The target is a Nif11 domain-containing protein from Prochlorothrix hollandica PCC 9006.

Target sequence (residues cited without a prefix): MSQPLNPTVSAFSQALERSPQHLERLRSFTSPLEVVTLAQDMGFELSPGDTKDLFQQAYLQWWSRIDPQFQPLFDTLRTDPALNHRHRDCKTPADVLALAAELGYPMTLAELQTLAAVALAQPGFSCEKLWFQSLGLGTV

Starting antibody Fv (H: for heavy, L: for light, each chain numbered sequentially): VH: EVQLQQSGAELVRPGALVKLSCKASGFTLTFHLMHWVKQRPEQGLELIGWILPRYQYTIYDPKFQDKASITADTSSNTAYLQLSSLTSEDTAVYYCARRGRDFRLYWGQGTTLTVSS VL: DIKMTQSPSSMSASLGESVTITCKASRDIKNYLSWYQQKPWKSPKTLIYYTNKLADGVPSRFSGSGSGQDYSLTISSLESDDTATYYCLQLYDRLNTFGSGTKLELK

Predicted complex (target, then binder):
Amino acid sequence: MSQPLNPTVSAFSQALERSPQHLERLRSFTSPLEVVTLAQDMGFELSPGDTKDLFQQAYLQWWSRIDPQFQPLFDTLRTDPALNHRHRDCKTPADVLALAAELGYPMTLAELQTLAAVALAQPGFSCEKLWFQSLGLGTV
Amino acid sequence: EVQLQQSGAELVRPGALVKLSCKASGFTLTFHLMHWVKQRPEQGLELIGWILPRYQYTIYDPKFQDKASITADTSSNTAYLQLSSLTSEDTAVYYCARRGRDFRLYWGQGTTLTVSS
Amino acid sequence: DIKMTQSPSSMSASLGESVTITCKASRDIKNYLSWYQQKPWKSPKTLIYYTNKLADGVPSRFSGSGSGQDYSLTISSLESDDTATYYCLQLYDRLNTFGSGTKLELK
Repeated sequence: MSQPLNPTVSAFSQALERSPQHLERLRSFTSPLEVVTLAQDMGFELSPGDTKDLFQQAYLQWWSRIDPQFQPLFDTLRTDPALNHRHRDCKTPADVLALAAELGYPMTLAELQTLAAVALAQPGFSCEKLWFQSLGLGTV
Repeated sequence: EVQLQQSGAELVRPGALVKLSCKASGFTLTFHLMHWVKQRPEQGLELIGWILPRYQYTIYDPKFQDKASITADTSSNTAYLQLSSLTSEDTAVYYCARRGRDFRLYWGQGTTLTVSS
Repeated sequence: DIKMTQSPSSMSASLGESVTITCKASRDIKNYLSWYQQKPWKSPKTLIYYTNKLADGVPSRFSGSGSGQDYSLTISSLESDDTATYYCLQLYDRLNTFGSGTKLELK
């Protein structure tokens, strides 16, 4: 179990998990910045540092739980600015499969759906949930 | 050449705290998962936890959650295992191991810890 | 977490014989299974990784197989140097778990 590095982020994440109406708002979000607004509505003021920690913690929780063969792919997509841009430009599952294959990590649609399922099973907000939902992989 | 050099044997008293080290050479610790593994005398191997040093992100086996603290100092290319409130149950050999991208573990030589009154 | 059931716990065999050690995972581990050899007072040595890939310098008389939940290590043409304890390890789940070990002795 990882230790929380940011108490403000931890408190917000826990409060969000216990609030069905706020969790429902997340389903309509198209931008990570909308999460900051939601936090303010719930009484949490997230600094820029808190916001960075929130997204990084959620990413690492997802990354640590996915099929290990794809961990290097997503580490590369997160840390290389040009590839991060291409990652965000993916509009369909097929775009993701093509990018993964180009980078040497061929992936089936079923494998991509499993990566999405891992993200959706995690409590609270993550950019990964939002991204998979934008690809049409976030069915409730 | 990938090498992990662990600190020397320790003889300590119950209730003490100890910090074991694992110095990497031939690779940059920052970018690799580092495992800590415990082996009691004449017993099997068990994971304590691991760290991803780039983010100081740690995962612990629940039974070590209140016993162990894993850290890394990227400037010295060294991972650490701290064990607290030592008892005879902590007498063991402790290994560090790097996980490669091919999922092969590269092991250090081990550090023997003896907890004796 | 994933439980690894390794068998047998110990075995004796003669020079030149073939032996098989098994590990069963409580869930599908997608071939993320490795095998280690450990001799007394030594750190573990990687034999096999990703189910069936030999580590550098490991003789071809060692082989691994399996899929899903069921995996095995086979040592053909046993030599005296093979006296050791053998462990499997799953690396699929983030809480990596070892099998309990198999002590192999030559008659």

All structures and effects on binding here come from a prediction model and are presumably reasonable estimates, but none has been measured.

## Candidate 1

H:Y57L changes a CDR-H2 tyrosine that packs on the target's Ser2 and Leu60, and H:F103I changes a CDR-H3 phenylalanine resting on Pro68. The candidate is expected to be a much weaker binder than the starting design, which remains the running best. No reliable pose emerges. Both mutations replace a flat ring with a smaller, branched side chain, which may cover the target less well.

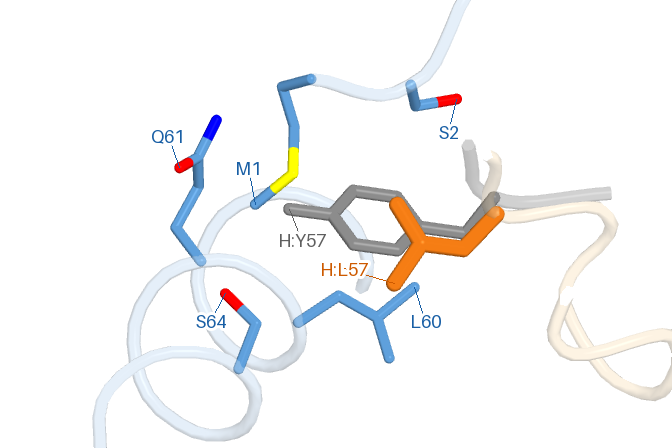
H:Y57L near Ser2, Leu60 and Ser64, with the old side chain in gray, the new one in orange and target residues in blue. Each close-up shows one of several predicted models, with close polar atoms joined by dashes; a bond that most other predictions lack is treated as absent in the text.

## Candidate 2

H:Y57F removes the hydroxyl from the ring on Ser2 and Leu60, and H:R101H replaces the CDR-H3 arginine hydrogen-bonded to Tyr105. L:R94L replaces a CDR-L3 arginine that hydrogen-bonds to Ser64 and packs on Ser64 and Arg65, despite sharing the latter's charge. Together they are expected to reduce affinity sharply, and the model cannot place the antibody confidently. Losing the two long hydrogen-bond donors may outweigh any relief of charge repulsion.

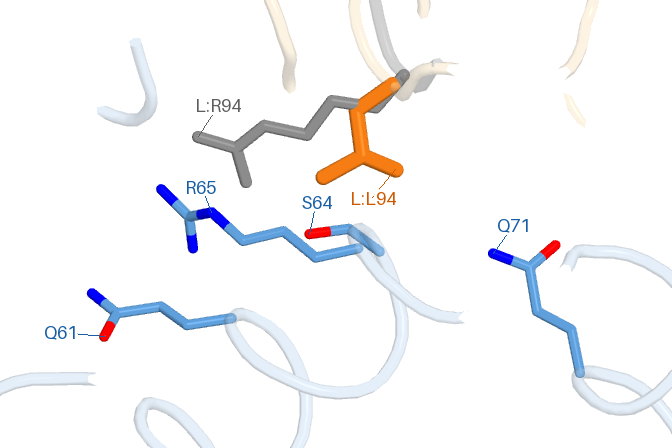
L:R94L overlaid on the earlier pose, with Gln61, Ser64 and Arg65.

## Candidate 3

H:Y55N alters the CDR-H2 ring lying on Gln56 and Leu60. It comes with H:R101H at the Tyr105 contact and L:R94K at the Ser64 and Arg65 contact. This combination is predicted to be very harmful, leaving no dependable pose. Lysine's positive charge is not enough to save it, although the loss could equally come from either heavy-chain mutation.

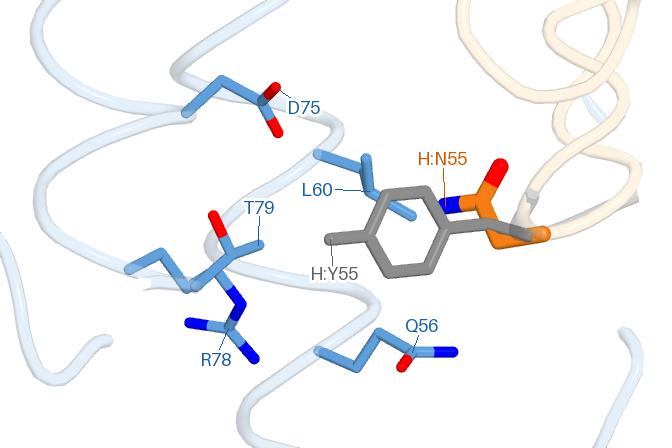
H:Y55N overlaid on the earlier pose, with Gln56, Leu60 and Asp75.

## Candidate 4

H:Y57F, at the Ser2 and Leu60 contact, is now paired with L:Y50F, at a CDR-L2 position with no steady target contact. The candidate is expected to be a stronger binder and becomes the running best, carrying both mutations forward.

H:Phe57 keeps the old contacts and also packs on Gln61 and Ser64, while L:Phe50 stays clear of the target. Elsewhere, H:Thr58 gains hydrogen bonds to the backbone of Met1 and Ser2, and L:Arg94 gains one to Gln61. Without a hydroxyl to accommodate, the ring may sit more snugly against the helix, though the two mutations cannot be credited separately. The result also suggests that the arginine replacements were the trouble in candidate 2.

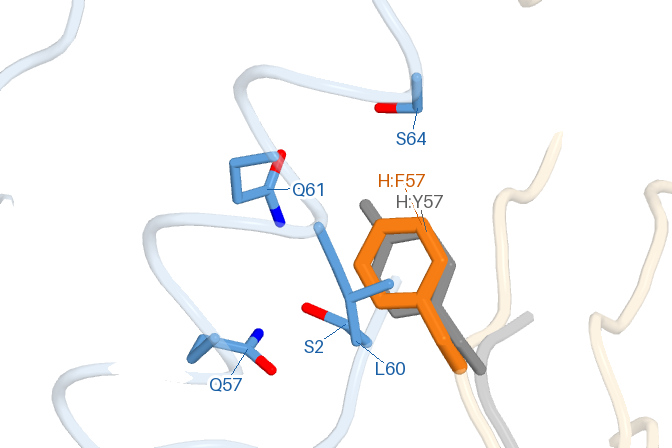
H:Y57F among Ser2, Leu60, Gln61 and Ser64.

## Candidate 5

L:D93S changes a CDR-L3 residue with no steady contact. L:R94N shortens its neighbor, which hydrogen-bonds to Gln61 and Ser64 and packs on Ser64 and Arg65. The pair is expected to reduce affinity and is dropped.

L:Asn94 holds on to Ser64 but no longer reaches Gln61 or Arg65. H:Thr58 loses its bond to Met1, while H:Tyr60 gains a backbone bond there. Arginine's reach appears to be worth more than the repulsion it brings.

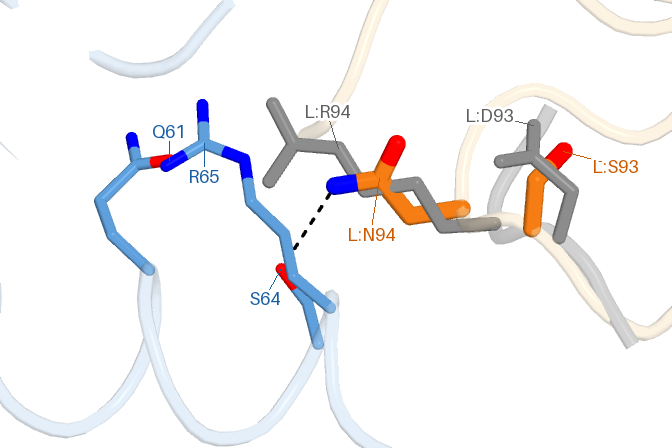
L:R94N and L:D93S beside Gln61, Ser64 and Arg65.

## Candidate 6

L:K30H replaces a CDR-L1 lysine that only grazes Asp67, and L:R94S puts a very short side chain at the contact with Gln61, Ser64 and Arg65. A far weaker binder is expected, with no trustworthy pose. Serine probably cannot span these residues, and losing the lysine may also weaken a loose attraction to Asp67.

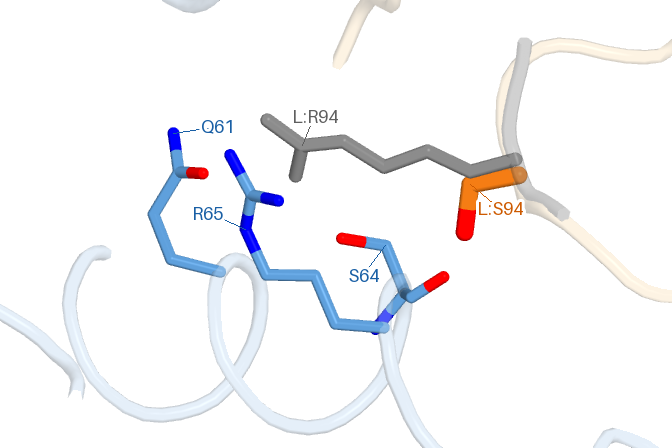
L:R94S overlaid on the earlier pose, with Gln61, Ser64 and Arg65.

## Candidate 7

Adjacent CDR-H2 residues change in H:T58I and H:I59R. The threonine hydrogen-bonds to the backbone of Met1 and Ser2, while the isoleucine just brushes Met1. The mutations are predicted to be severely harmful, and the docking becomes uncertain. Isoleucine has no hydroxyl to offer, and a long, charged arginine may fit poorly beside the target's N-terminus.

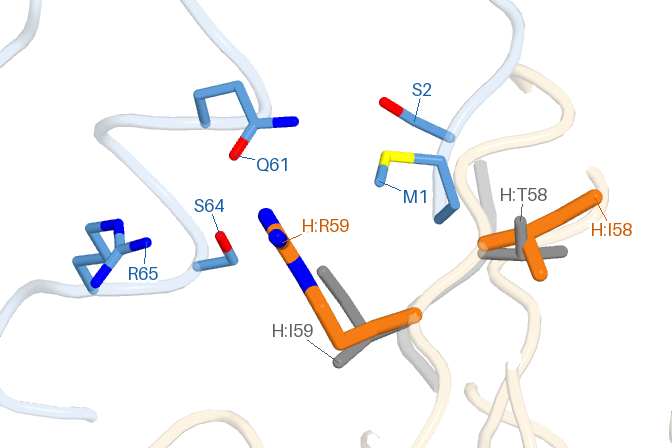
H:T58I and H:I59R overlaid on the earlier pose, with Met1 and Ser2.

## Candidate 8

H:F57Y restores the hydroxyl to the ring on Ser2, Leu60, Gln61 and Ser64, while L:R94L replaces the arginine bonded to Gln61 and Ser64. Affinity is expected to fall steeply, and no convincing pose is found. Tyrosine was compatible with the starting pose, so suspicion falls on L:Leu94, which cannot form side-chain hydrogen bonds and also appeared in candidate 2.

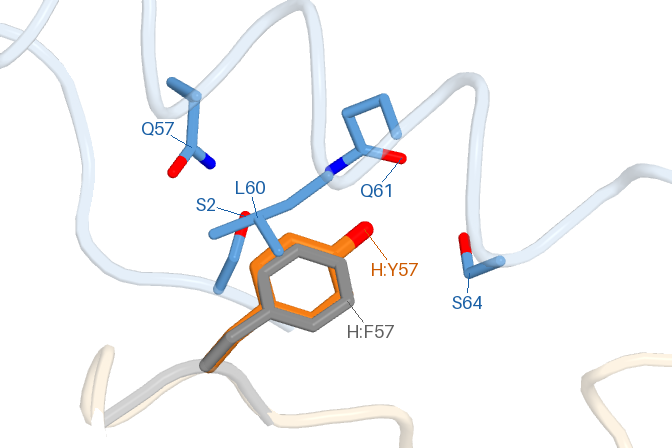
H:F57Y overlaid on the earlier pose, with Ser2, Leu60, Gln61 and Ser64.

## Candidate 9

H:R99S shortens a CDR-H3 arginine lightly touching Gln71, and L:Y92N removes a CDR-L3 ring from Asp67 and Pro68. L:R94D reverses the charge at the contact with Gln61, Ser64 and Arg65. The set is predicted to be very harmful and yields no reliable pose. Aspartate might complement Arg65, but any such benefit seems lost when all three side chains shrink.

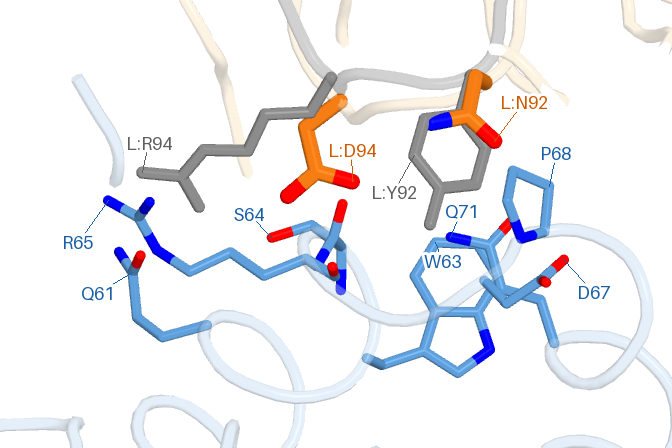
L:R94D and L:Y92N overlaid on the earlier pose, with Ser64, Arg65, Asp67 and Pro68.

## Candidate 10

H:F31Y adds a hydroxyl at a CDR-H1 position with no steady contact, and H:L52K places a charge where a CDR-H2 leucine packs on Trp63. These mutations are expected to enhance affinity, and both enter the running best.

H:Lys52 still packs on Trp63, extends to Leu60 and forms a salt bridge with Asp75. H:Leu33 now meets Trp63 too, while L:Tyr32 loses its packing on Gln69. Lysine suits such a site because its hydrocarbon stem can cover nonpolar surface while its tip reaches an acid. It is the likelier source of the gain, since H:Tyr31 makes no steady contact.

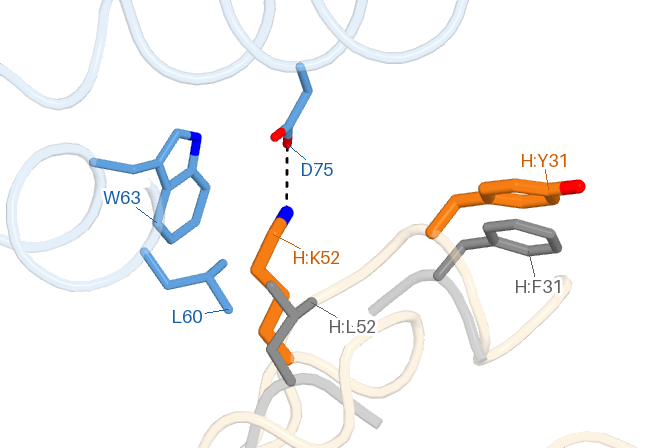
H:L52K and H:F31Y, shown with Leu60, Trp63 and Asp75.

## Candidate 11

H:W50S removes a CDR-H2 tryptophan from Trp63 and Ser64, and H:F57I replaces the ring spanning Ser2, Leu60, Gln61 and Ser64. L:Y32H changes a CDR-L1 tyrosine that packs on Asp67 and Pro68 and hydrogen-bonds to Asp67 and the Gln69 backbone. The candidate is expected to be a much weaker binder, and its placement is uncertain. Stripping two large rings from the same helix face is a plausible cause, so little can be concluded about the histidine.

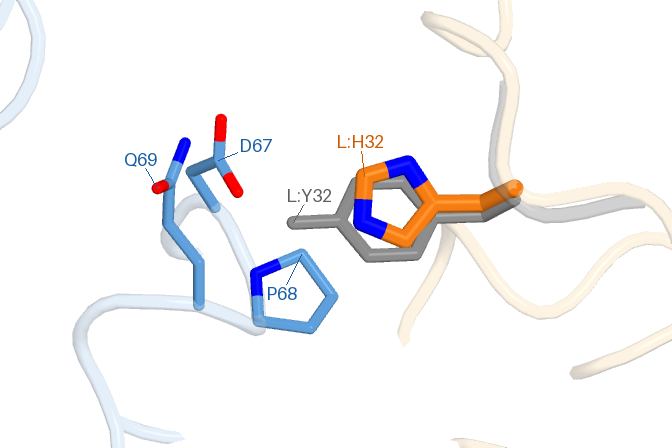
L:Y32H overlaid on the earlier pose, with Asp67, Pro68 and Gln69.

## Candidate 12

H:F103L changes the ring on Pro68, and L:Y32N shortens the tyrosine engaging Asp67, Pro68 and Gln69. L:K53R alters a CDR-L2 residue with no steady contact. The combination is predicted to be helpful, and the running best takes on all three mutations.

H:Leu103 still packs on Pro68. L:Asn32 keeps the hydrogen bond to Asp67 and the packing on Pro68, but gives up the bond to Gln69. L:Phe50 now packs on Gln69, L:Tyr92 leaves Pro68, and L:Arg53 makes no steady contact. Smaller side chains may let the loops settle around Pro68, but the contacts alone do not clearly explain the gain.

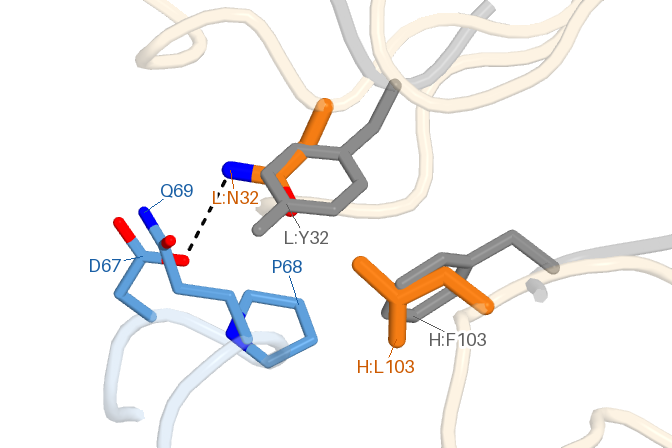
L:Y32N and H:F103L around Asp67, Pro68 and Gln69.

## Candidate 13

H:L33F enlarges the CDR-H1 leucine on Trp63, and H:L103N makes the contact with Pro68 polar. L:R94Q puts a neutral amide in place of the arginine at Gln61, Ser64 and Arg65. A large reduction in affinity is expected, with no credible pose. Crowding at Trp63, poorer packing on proline and shorter reach from CDR-L3 could each contribute.

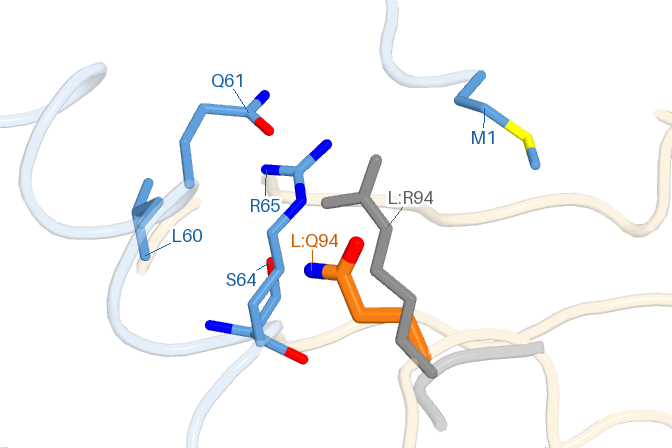
L:R94Q overlaid on the earlier pose, with Gln61, Ser64 and Arg65.

## Candidate 14

H:Y31D introduces aspartate at a position with no steady contact, and H:F57D does so where the ring covers Ser2, Leu60, Gln61 and Ser64. The pair is predicted to be highly harmful, and the model settles on no clear pose. The likelier cause is H:Asp57, which trades broad packing for a charge that would be costly to bury against Leu60.

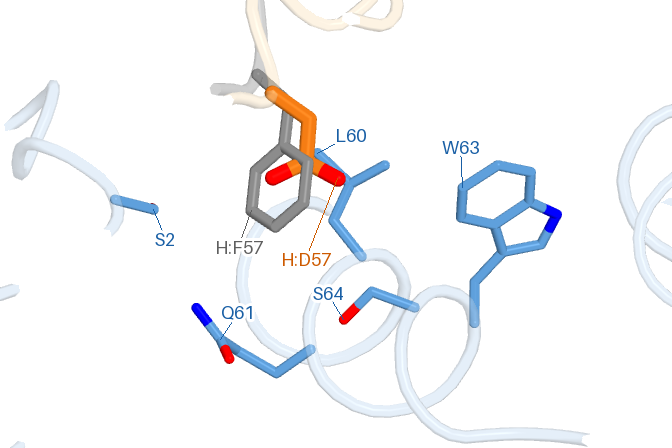
H:F57D overlaid on the earlier pose, with Ser2, Leu60, Gln61 and Ser64.

## Candidate 15

H:T58S trims a threonine that now only skims Met1, Ser2 and Gln3, and H:R99T shortens an arginine hydrogen-bonded to Gln71. The candidate is expected to be a weaker binder, so the running best stands. Neither new residue touches the target steadily, and threonine is probably too short to reach Gln71.

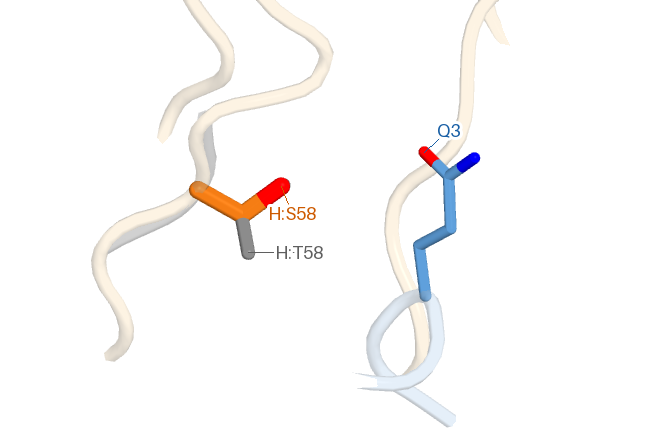
H:T58S shown with Gln3.

## What the predictions favor

Candidate 12 is the best design overall. It carries H:F31Y, H:L52K, H:Y57F, H:F103L, L:Y32N, L:Y50F and L:K53R, has a confidently modelled interface, and is expected to be a much stronger binder than the starting design.

Final sequence: VH: EVQLQQSGAELVRPGALVKLSCKASGFTLTYHLMHWVKQRPEQGLELIGWIKPRYQFTIYDPKFQDKASITADTSSNTAYLQLSSLTSEDTAVYYCARRGRDLRLYWGQGTTLTVSS VL: DIKMTQSPSSMSASLGESVTITCKASRDIKNNLSWYQQKPWKSPKTLIYFTNRLADGVPSRFSGSGSGQDYSLTISSLESDDTATYYCLQLYDRLNTFGSGTKLELK

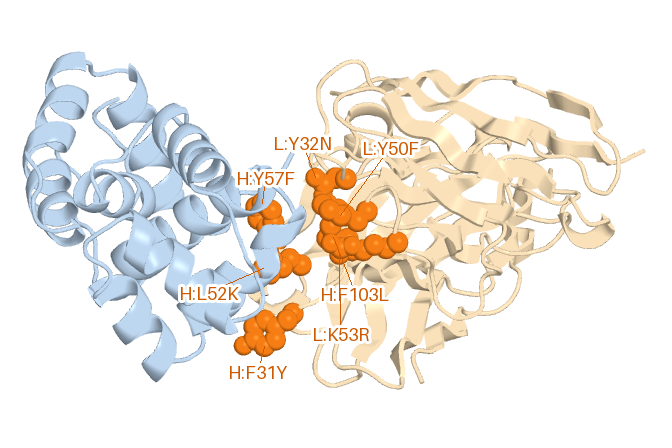
The whole final complex, with the target in pale blue, the binder in pale orange and side chains that differ from the start as orange spheres.

Because mutations were always combined, preferences at single positions are inferences. On the helix face from Gln56 to Ser64, the predictions favor broad nonpolar cover from H:Trp50, H:Tyr55 and H:Phe57, with H:Leu33 against Trp63. Beside them, H:Lys52 supplies both packing and a positive charge for Asp75.

Around Asp67 and Pro68, moderate size appears sufficient, with a hydrogen-bond donor at L:Asn32 and a nonpolar side chain at H:Leu103. The rings of L:Tyr92 and L:Phe50 flank this patch on Asp67 and Gln69.

Long hydrogen-bond donors are favored for the polar sites: H:Arg99 for Gln71, H:Arg101 for Tyr105, and L:Arg94 for Gln61 and Ser64. Every candidate that replaces L:Arg94 is predicted to bind more weakly, despite that residue's closeness to Arg65. The predictions argue against shortening these arginines, exchanging the CDR-H2 rings for smaller side chains, or placing an acid against Leu60.